# Reading a Helical Binder Against a Spiroplasma Enzyme

What is the target? It is 2-C-methyl-D-erythritol 2,4-cyclodiphosphate synthase from Spiroplasma, an enzyme of isoprenoid precursor synthesis; the sequence may be one domain of it.

Target sequence: MFRIGFSKDRHILTLGKGLTLGAVNVPSVFKAKAYSDGDVLLHAICESLYGAMGMDDLGTYFNKNTKPKGFSSTEIVEDVLKNLKEKEYKIENIDTLIVLDKPNLKEYKSTIKESVCNLFNLKLEQVSIKATTSEYTNENILDVFSNVLISKGE

What does the binder meet there? The site joins strand residues I12, L13, T14, L15, F30 and K31 to loop residues G16, K17, V29, K33, K102, Y136, T137, E139 and N140. It mixes a greasy patch with lysines and one acidic residue, E139. The binder is an 88-residue minibinder that faces this site with its helices 1 and 3.

Starting design: NIFNKSLDELRVLVEEGDYKKVIRELKKIKKLLKKAKEDGKNDPILLRRYKNFKWLLKEYLKEKGDDNEDIKEIIRLVEEIIEVIASN

In silico complex, binder last:
């Protein structure tokens, strides 16, 4: 049996000292404005996995009543993996698109992909990290789209 | 063009706190834009980028405290530049 999940996550960018994407620090004059550590990529992936399992959105489980400000988005990953295991699902693939005007992610995508693979215990061929720009129409946003496929009954 | 390229540099200078250099560069850009209007066509991307920069600076002012006079002057200069770009 197969299930799909989808998510889109957006954070506003302000001046700061870098971005966290897939637990990788990307040097930048921007930071993501967030209650967590601002890892929009892990947020989108985890939310799409919750969706594939028929669960609620991230904000239901991870908010100011349940976590301190600045908490690591890897805590969300841990919860997702726990739920996948309890429900006997496995991840087949993760397909993502990052919309970001600056910085250019070309030199970081491979490292980000490896980090996501390690976090979710996946092979490189199971994860895609794609990047595009907004064509400079809105430089102050960071969007991530995530599609996932999970399976059960092996 | 040079007006788009300088935005990247200006954001770095603001983040580094070199507000006086930002002010000097914005004054130069405003003067150059006034001269270039005679030669240039409407540039809707440049207008959008300067509007995005204004928004970014206003958020930055909130984080640094609303009483920072250098950041306020930078915002005023960016508003003047937006008016130059938008005018015919």

How far can the verdicts be trusted? Each one condenses how a structure prediction model sees the interface, and nothing here is measured in a laboratory.

## Trial 1: positions 59 and 63

What happens when helix 3 of the binder takes two mutations, E to A at position 59 and E to M at position 63?

The pair is predicted to be strongly damaging, so the starting design remains the current lead. There, E59 forms a salt bridge with the target's K33, and E63 with its K31. The model no longer settles on a placement for the variant. Neither new side chain carries a charge, so the likely loss is the pairing with the two lysines.

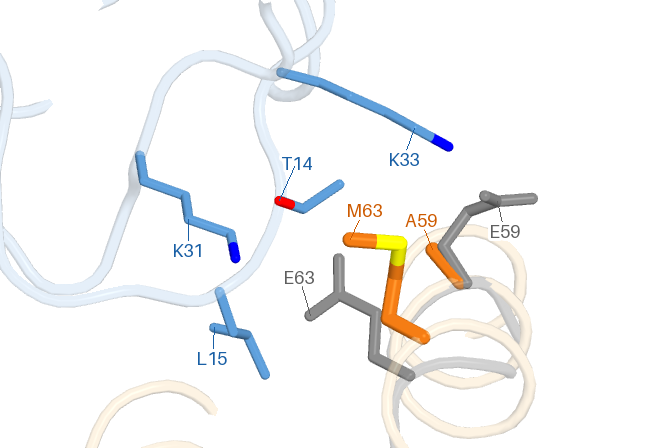
Mutations E59A and E63M laid onto the earlier design's pose, near target residues T14, L15, K31 and K33, with old side chains gray, new ones orange and the target's blue. These views use one predicted model apiece and draw its polar contacts as dashes; the description keeps to bonds found in a majority of the models.

## Trial 2: positions 48 and 49

Can helix 3 accept R to N at position 48 together with R to Y at position 49?

This is predicted to be badly damaging, and the current lead stays. In the lead, R48 rests against the target's T137, while R49 touches Y136 and forms a salt bridge with E139. The variant has no dependable pose. Tyrosine cannot supply the positive charge that E139 pairs with, which may be part of the trouble, though the mutations are not separated.

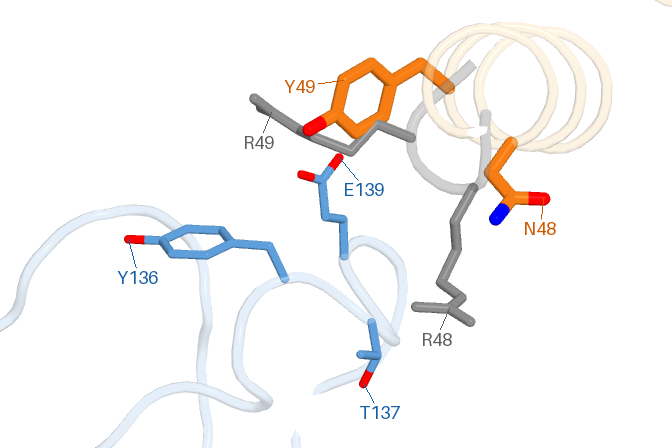
Mutations R48N and R49Y near target residues Y136, T137 and E139.

## Trial 3: positions 11 and 17

What if the binder takes R to E at position 11 in helix 1, and G to E at position 17 in the loop that follows?

The two are predicted to be damaging, and the lead is kept. The binder's R11 lies against the target's F30 and forms a salt bridge with E139; the binder's G17 has no steady contact. The variant's placement is uncertain. A glutamate at position 11 would probably repel E139, but G17E may also contribute.

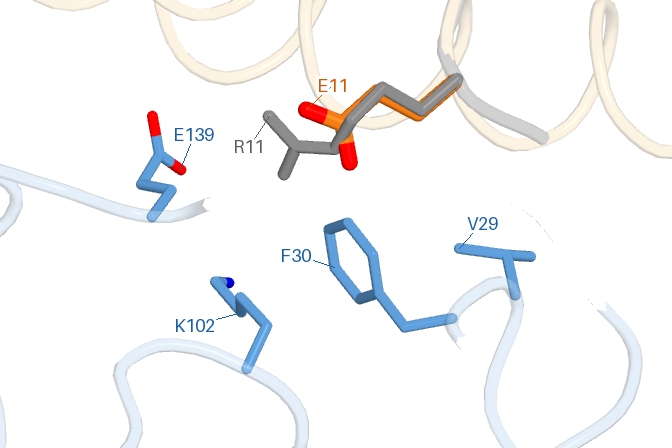
Mutation R11E laid onto the earlier design's pose, near target residues V29, F30, K102 and E139.

## Trial 4: positions 14 and 49

Does the binder cope with V to F at position 14 in helix 1 and R to K at position 49 in helix 3?

It does not: the combination is predicted to be severely damaging, and the current lead stands. V14 sits against the target's L15, and R49 touches Y136 and pairs with E139. No reliable pose emerges for the variant. Since lysine keeps the positive charge, the bulk of phenylalanine is one possible culprit, but the pair leaves this open.

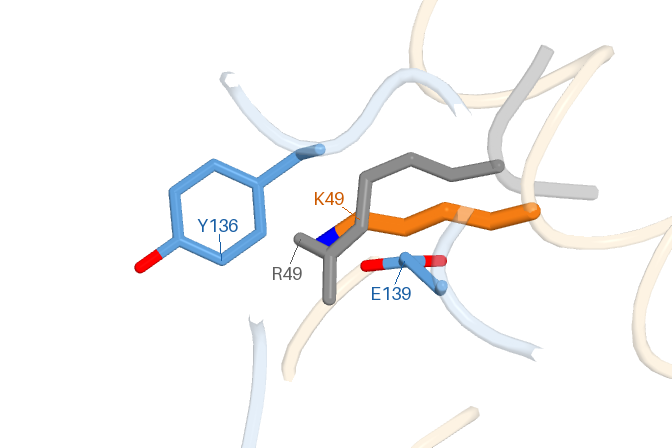
Mutation R49K near target residues Y136 and E139.

## Trial 5: positions 15 and 52

How does the design respond to E to D at position 15 in helix 1 and N to F at position 52 in helix 3?

The change is predicted to be damaging, leaving the lead in place. E15 forms a salt bridge with the target's K17 and touches V29, while the backbone of N52 hydrogen-bonds to N140. The variant's pose is not trustworthy. Aspartate keeps the charge on a shorter side chain and phenylalanine adds bulk; either could matter.

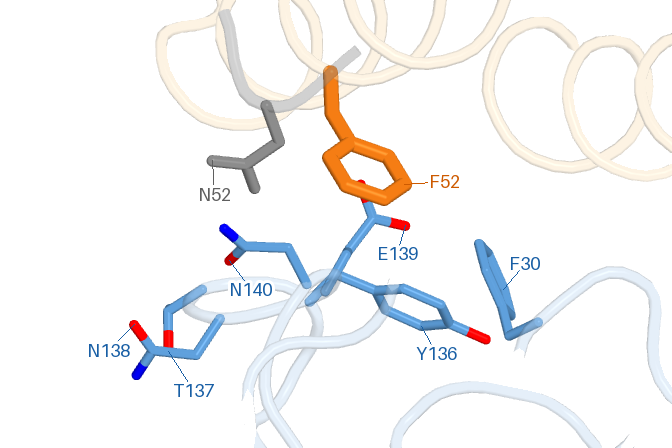
Mutation N52F near target residues F30, Y136, T137, N138, E139 and N140.

## Trial 6: positions 59 and 63

Suppose both helix 3 glutamates become arginines, E to R at position 59 and E to R at position 63. What then?

The double mutation is predicted to be highly damaging, and the current lead is unchanged. E59 and E63 pair with the target's K33 and K31. With arginines there, the model finds no placement it trusts. Positive side chains facing positive lysines should repel, a simple reading that also fits the earlier loss of charge at these positions.

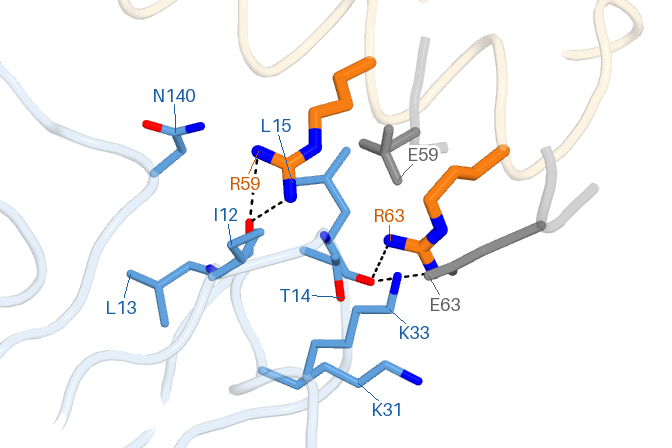
Mutations E59R and E63R near target residues I12, L13, T14, L15, K31, K33 and N140.

## Trial 7: positions 11 and 15

Can helix 1 carry R to E at position 11 and E to M at position 15?

These mutations are predicted to be damaging, so the lead holds. R11 pairs with the target's E139 and touches F30; E15 pairs with K17 and touches V29. The variant yields no secure pose. The acid at position 11 probably clashes in charge with E139, and because it comes along, methionine at position 15 cannot be judged alone.

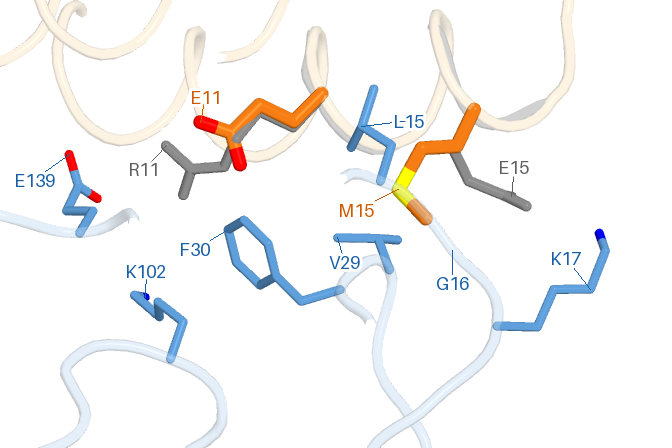
Mutations R11E and E15M laid onto the earlier design's pose, near target residues L15, G16, K17, V29, F30, K102 and E139.

## Trial 8: positions 52 and 56

What follows from N to Q at position 52 and L to F at position 56, both in helix 3?

A heavily damaging effect is predicted, and the current lead remains. The backbone of N52 hydrogen-bonds to the target's N140, and L56 nestles among T14, L15, F30 and N140. The variant has no well-defined placement. Phenylalanine stays hydrophobic but is larger than leucine, so a poor fit is plausible, though unproven.

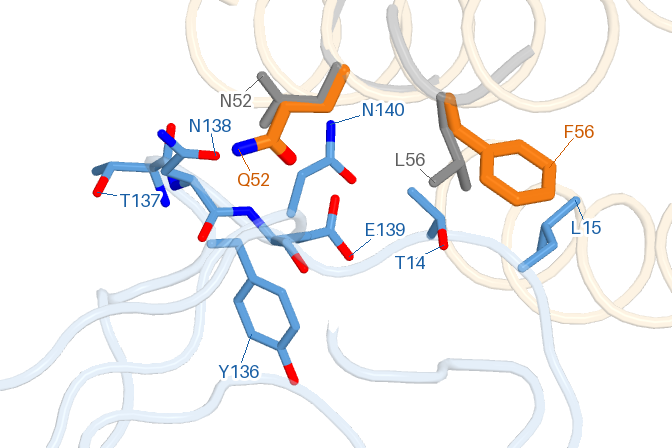
Mutations N52Q and L56F laid onto the earlier design's pose, near target residues T14, L15, Y136, T137, N138, E139 and N140.

## Trial 9: positions 56 and 63

Is there room in helix 3 for L to K at position 56 alongside E to A at position 63?

Apparently not: this is predicted to be very damaging, and the lead does not change. L56 covers the target's T14, L15, F30 and N140, and E63 pairs with K31. The variant's pose is unresolved. A charged lysine is likely a poor substitute beside L15 and F30, while alanine also gives up the charge facing K31.

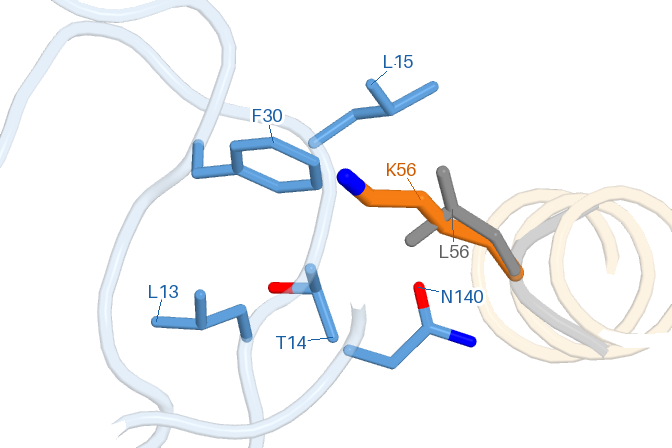
Mutation L56K laid onto the earlier design's pose, near target residues L13, T14, L15, F30 and N140.

## Trial 10: positions 22 and 54

What do V to T at position 22 in helix 2 and K to Q at position 54 in helix 3 do?

They are predicted to be advantageous, and the variant becomes the current lead. Neither position has a steady contact with the target before or after, so the contacts do not explain the gain. Nor can it be assigned to one mutation.

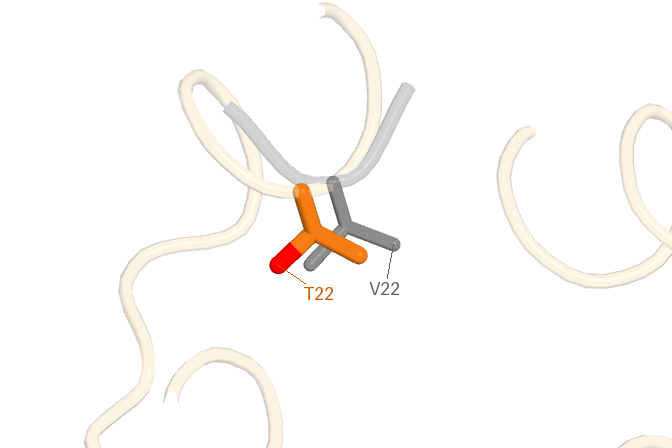
Mutation V22T, with no target residue close enough to be drawn.

## Trial 11: positions 15 and 56

How does the new lead take E to Q at position 15 in helix 1 and L to A at position 56 in helix 3?

Poorly: the pair is predicted to be extremely damaging, and the lead stays. E15 pairs with the target's K17 and touches G16 and V29; L56 covers T14, L15, F30 and N140. The variant lacks a credible pose. Alanine offers much less hydrophobic surface than leucine, a probable handicap, but the loss of charge at position 15 is mixed in.

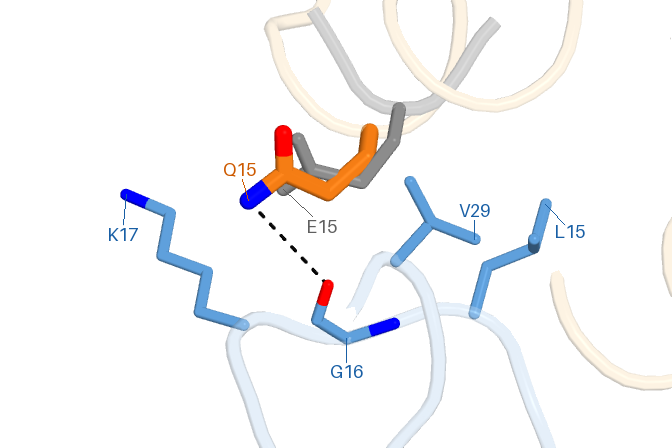
Mutation E15Q near target residues L15, G16, K17 and V29.

## Trial 12: positions 11 and 15

What if helix 1 takes R to K at position 11 and E to V at position 15?

This pair is predicted to be advantageous and becomes the current lead. K11 keeps the salt bridge with the target's E139, moving from F30 to L15 and V29. V15 gives up the salt bridge with K17 but touches L15, G16, K17 and V29. Valine's hydrophobic side chain probably suits L15 and V29, though K11 shares the credit. Nearby, R48 trades T137 for a hydrogen bond to the backbone of Y136, W55 gains T14, and V14 loses L15.

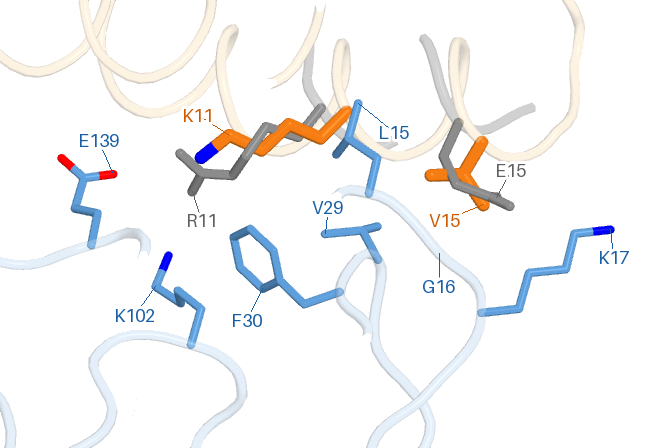
Mutations R11K and E15V near target residues L15, G16, K17, V29, F30, K102 and E139.

## Trial 13: positions 11 and 15

Would helix 1 do as well with K to Y at position 11 and V to Q at position 15?

No, the swap is predicted to be damaging, and the lead is retained. Y11 touches the target's L15, V29 and F30 but loses the salt bridge with E139. Q15 hydrogen-bonds to the backbone of G16 and keeps only V29 of V15's neighbors. L56 also loses L15 and F30, while R48 returns to T137. The missing charge at position 11 may be costly, but the two mutations are not isolated.

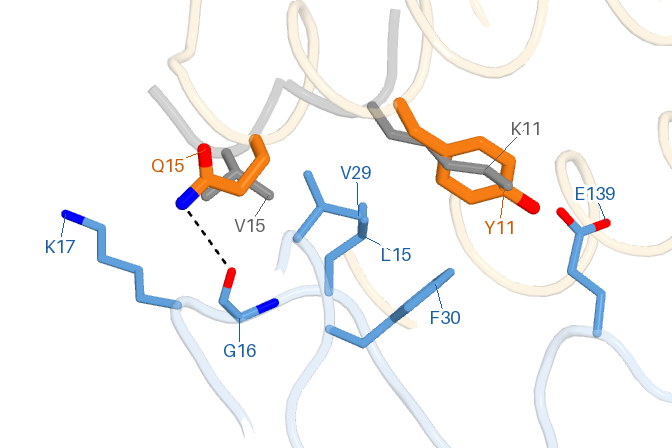
Mutations K11Y and V15Q near target residues L15, G16, K17, V29, F30 and E139.

## Trial 14: positions 11 and 48

What becomes of the lead with K to D at position 11 in helix 1 and R to V at position 48 in helix 3?

The result is predicted to be profoundly damaging, and the lead persists. K11 pairs with the target's E139 and touches L15 and V29; R48's side chain hydrogen-bonds to the backbone of Y136. The variant gives no firm pose. Aspartate near E139 sets like charges together, a likely but not isolated cause.

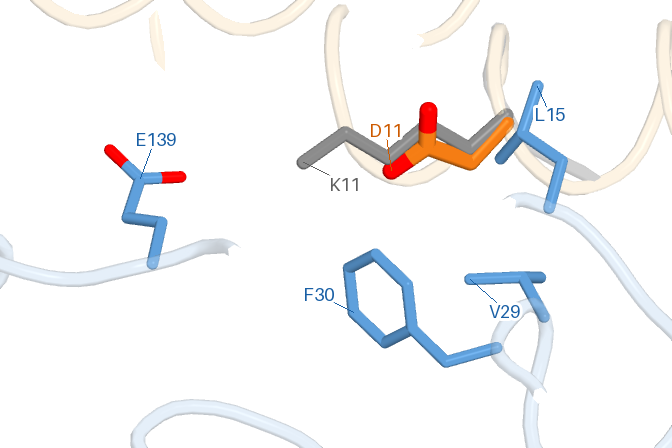
Mutation K11D laid onto the earlier design's pose, near target residues L15, V29, F30 and E139.

## Trial 15: positions 48 and 56

Can larger aromatic side chains serve helix 3, with R to W at position 48 and L to F at position 56?

The exchange is predicted to be damaging, and the current lead stays. W48 reaches the target's T137 but loses the hydrogen bond to the backbone of Y136. F56 keeps all of L56's contacts and adds L13 and E139, while K11 gains F30. The contacts therefore do not explain the decline; more of them do not guarantee a better prediction.

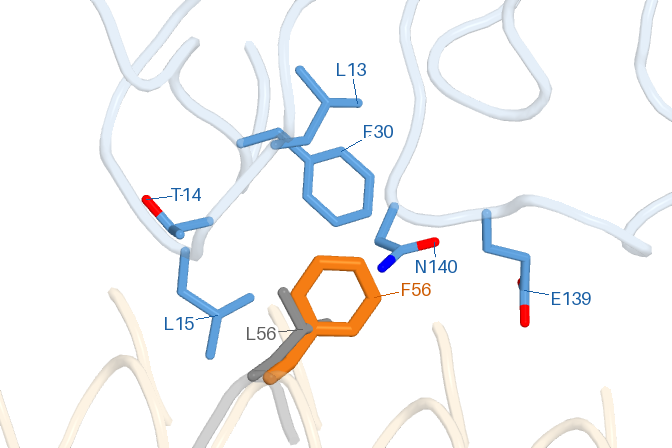
Mutation L56F near target residues L13, T14, L15, F30, E139 and N140.

## Trial 16: positions 10 and 60

What is the effect of L to I at position 10 in helix 1 and Y to H at position 60 in helix 3?

An advantageous one is predicted, and this variant is the new current lead. Position 10 has no steady target contact either way, and H60 touches the target's L15 just as Y60 does. Elsewhere, V14 regains L15 and R48 regains T137, but K11 loses L15, R48 loses its hydrogen bond to Y136, and D8 lies near the like-charged E139. These mixed shifts do not clearly explain the gain.

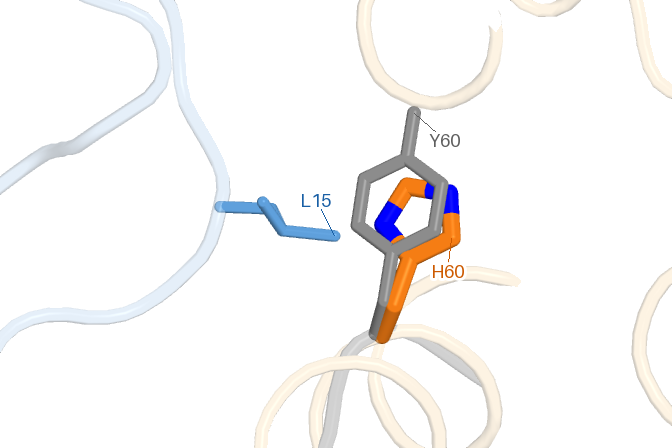
Mutation Y60H near target residue L15.

## Trial 17: positions 52 and 56

Does helix 3 keep its hold with N to S at position 52 and L to N at position 56?

The pair is predicted to be tolerated, with no real difference in rank, so the lead is not replaced. S52 keeps the backbone hydrogen bond to the target's N140, as a backbone contact can when the side chain changes. N56 still touches L15 and hydrogen-bonds to N140, but loses T14 and F30. That new polar contact may offset some lost packing.

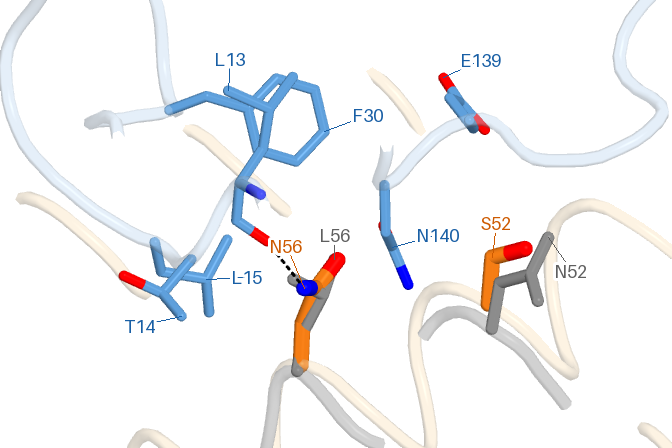
Mutations N52S and L56N near target residues L13, T14, L15, F30, E139 and N140.

## Trial 18: positions 15 and 63

How does the lead fare with V to I at position 15 in helix 1 and E to D at position 63 in helix 3?

The combination is predicted to be seriously damaging, and the lead survives. I15 touches the target's L15, G16 and V29 but loses K17, while D63 keeps the salt bridge with K31. V12 also loses V29, and V14 loses L15. These modest losses do not fully explain so large a drop.

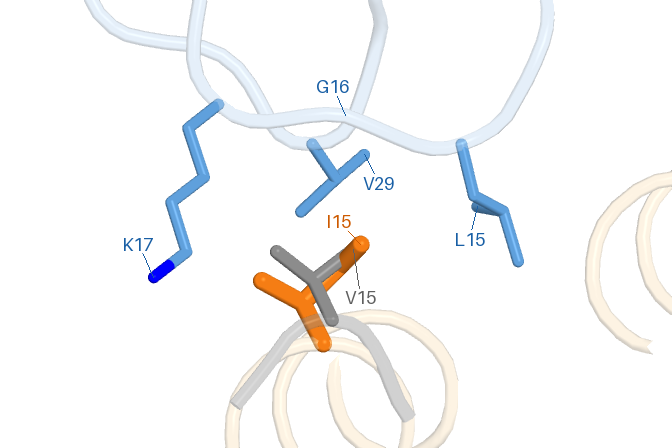
Mutation V15I near target residues L15, G16, K17 and V29.

## Which design leads overall?

The best is the variant from trial 16, predicted to be far better than the start. It carries L10I, R11K, E15V, V22T, K54Q and Y60H.

Final design: NIFNKSLDEIKVLVVEGDYKKTIRELKKIKKLLKKAKEDGKNDPILLRRYKNFQWLLKEHLKEKGDDNEDIKEIIRLVEEIIEVIASN

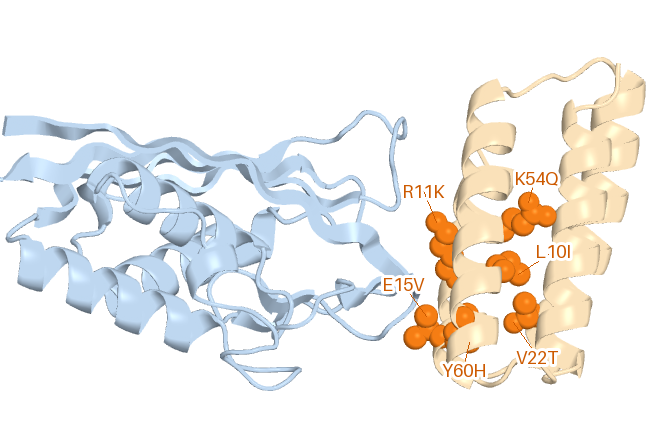
The whole final complex, with the target pale blue, the binder pale orange and the side chains that differ from the start as orange spheres.

## What does this target want from a binder?

The predictions favor two helices that match charge at the edges and hydrophobic surface between. On helix 3, they favor glutamate at positions 59 and 63, facing the target's K33 and K31; neutral or basic replacements fare badly, and even aspartate at 63 appears in a losing pair. On helix 1, they favor a basic residue at position 11, near E139, and advise against an acid there. Arginine at position 49 also pairs with E139, and both tested pairs that replace it lose.

Valine at position 15 suits L15 and V29 in the best design, although its gain arrives with K11. Leucine at position 56 is the safest choice beside T14, L15 and F30: alanine, lysine and phenylalanine all appear in losing pairs, while asparagine is tolerated together with S52. At position 52 the backbone contact with N140 matters more visibly than the side chain, but phenylalanine and glutamine both sit in losing pairs. Histidine works at position 60, with L10I alongside.

D8, V12 and W55 also touch the target but are never varied, so their needs remain untested. Because every trial pairs two mutations, these are leanings rather than isolated rules.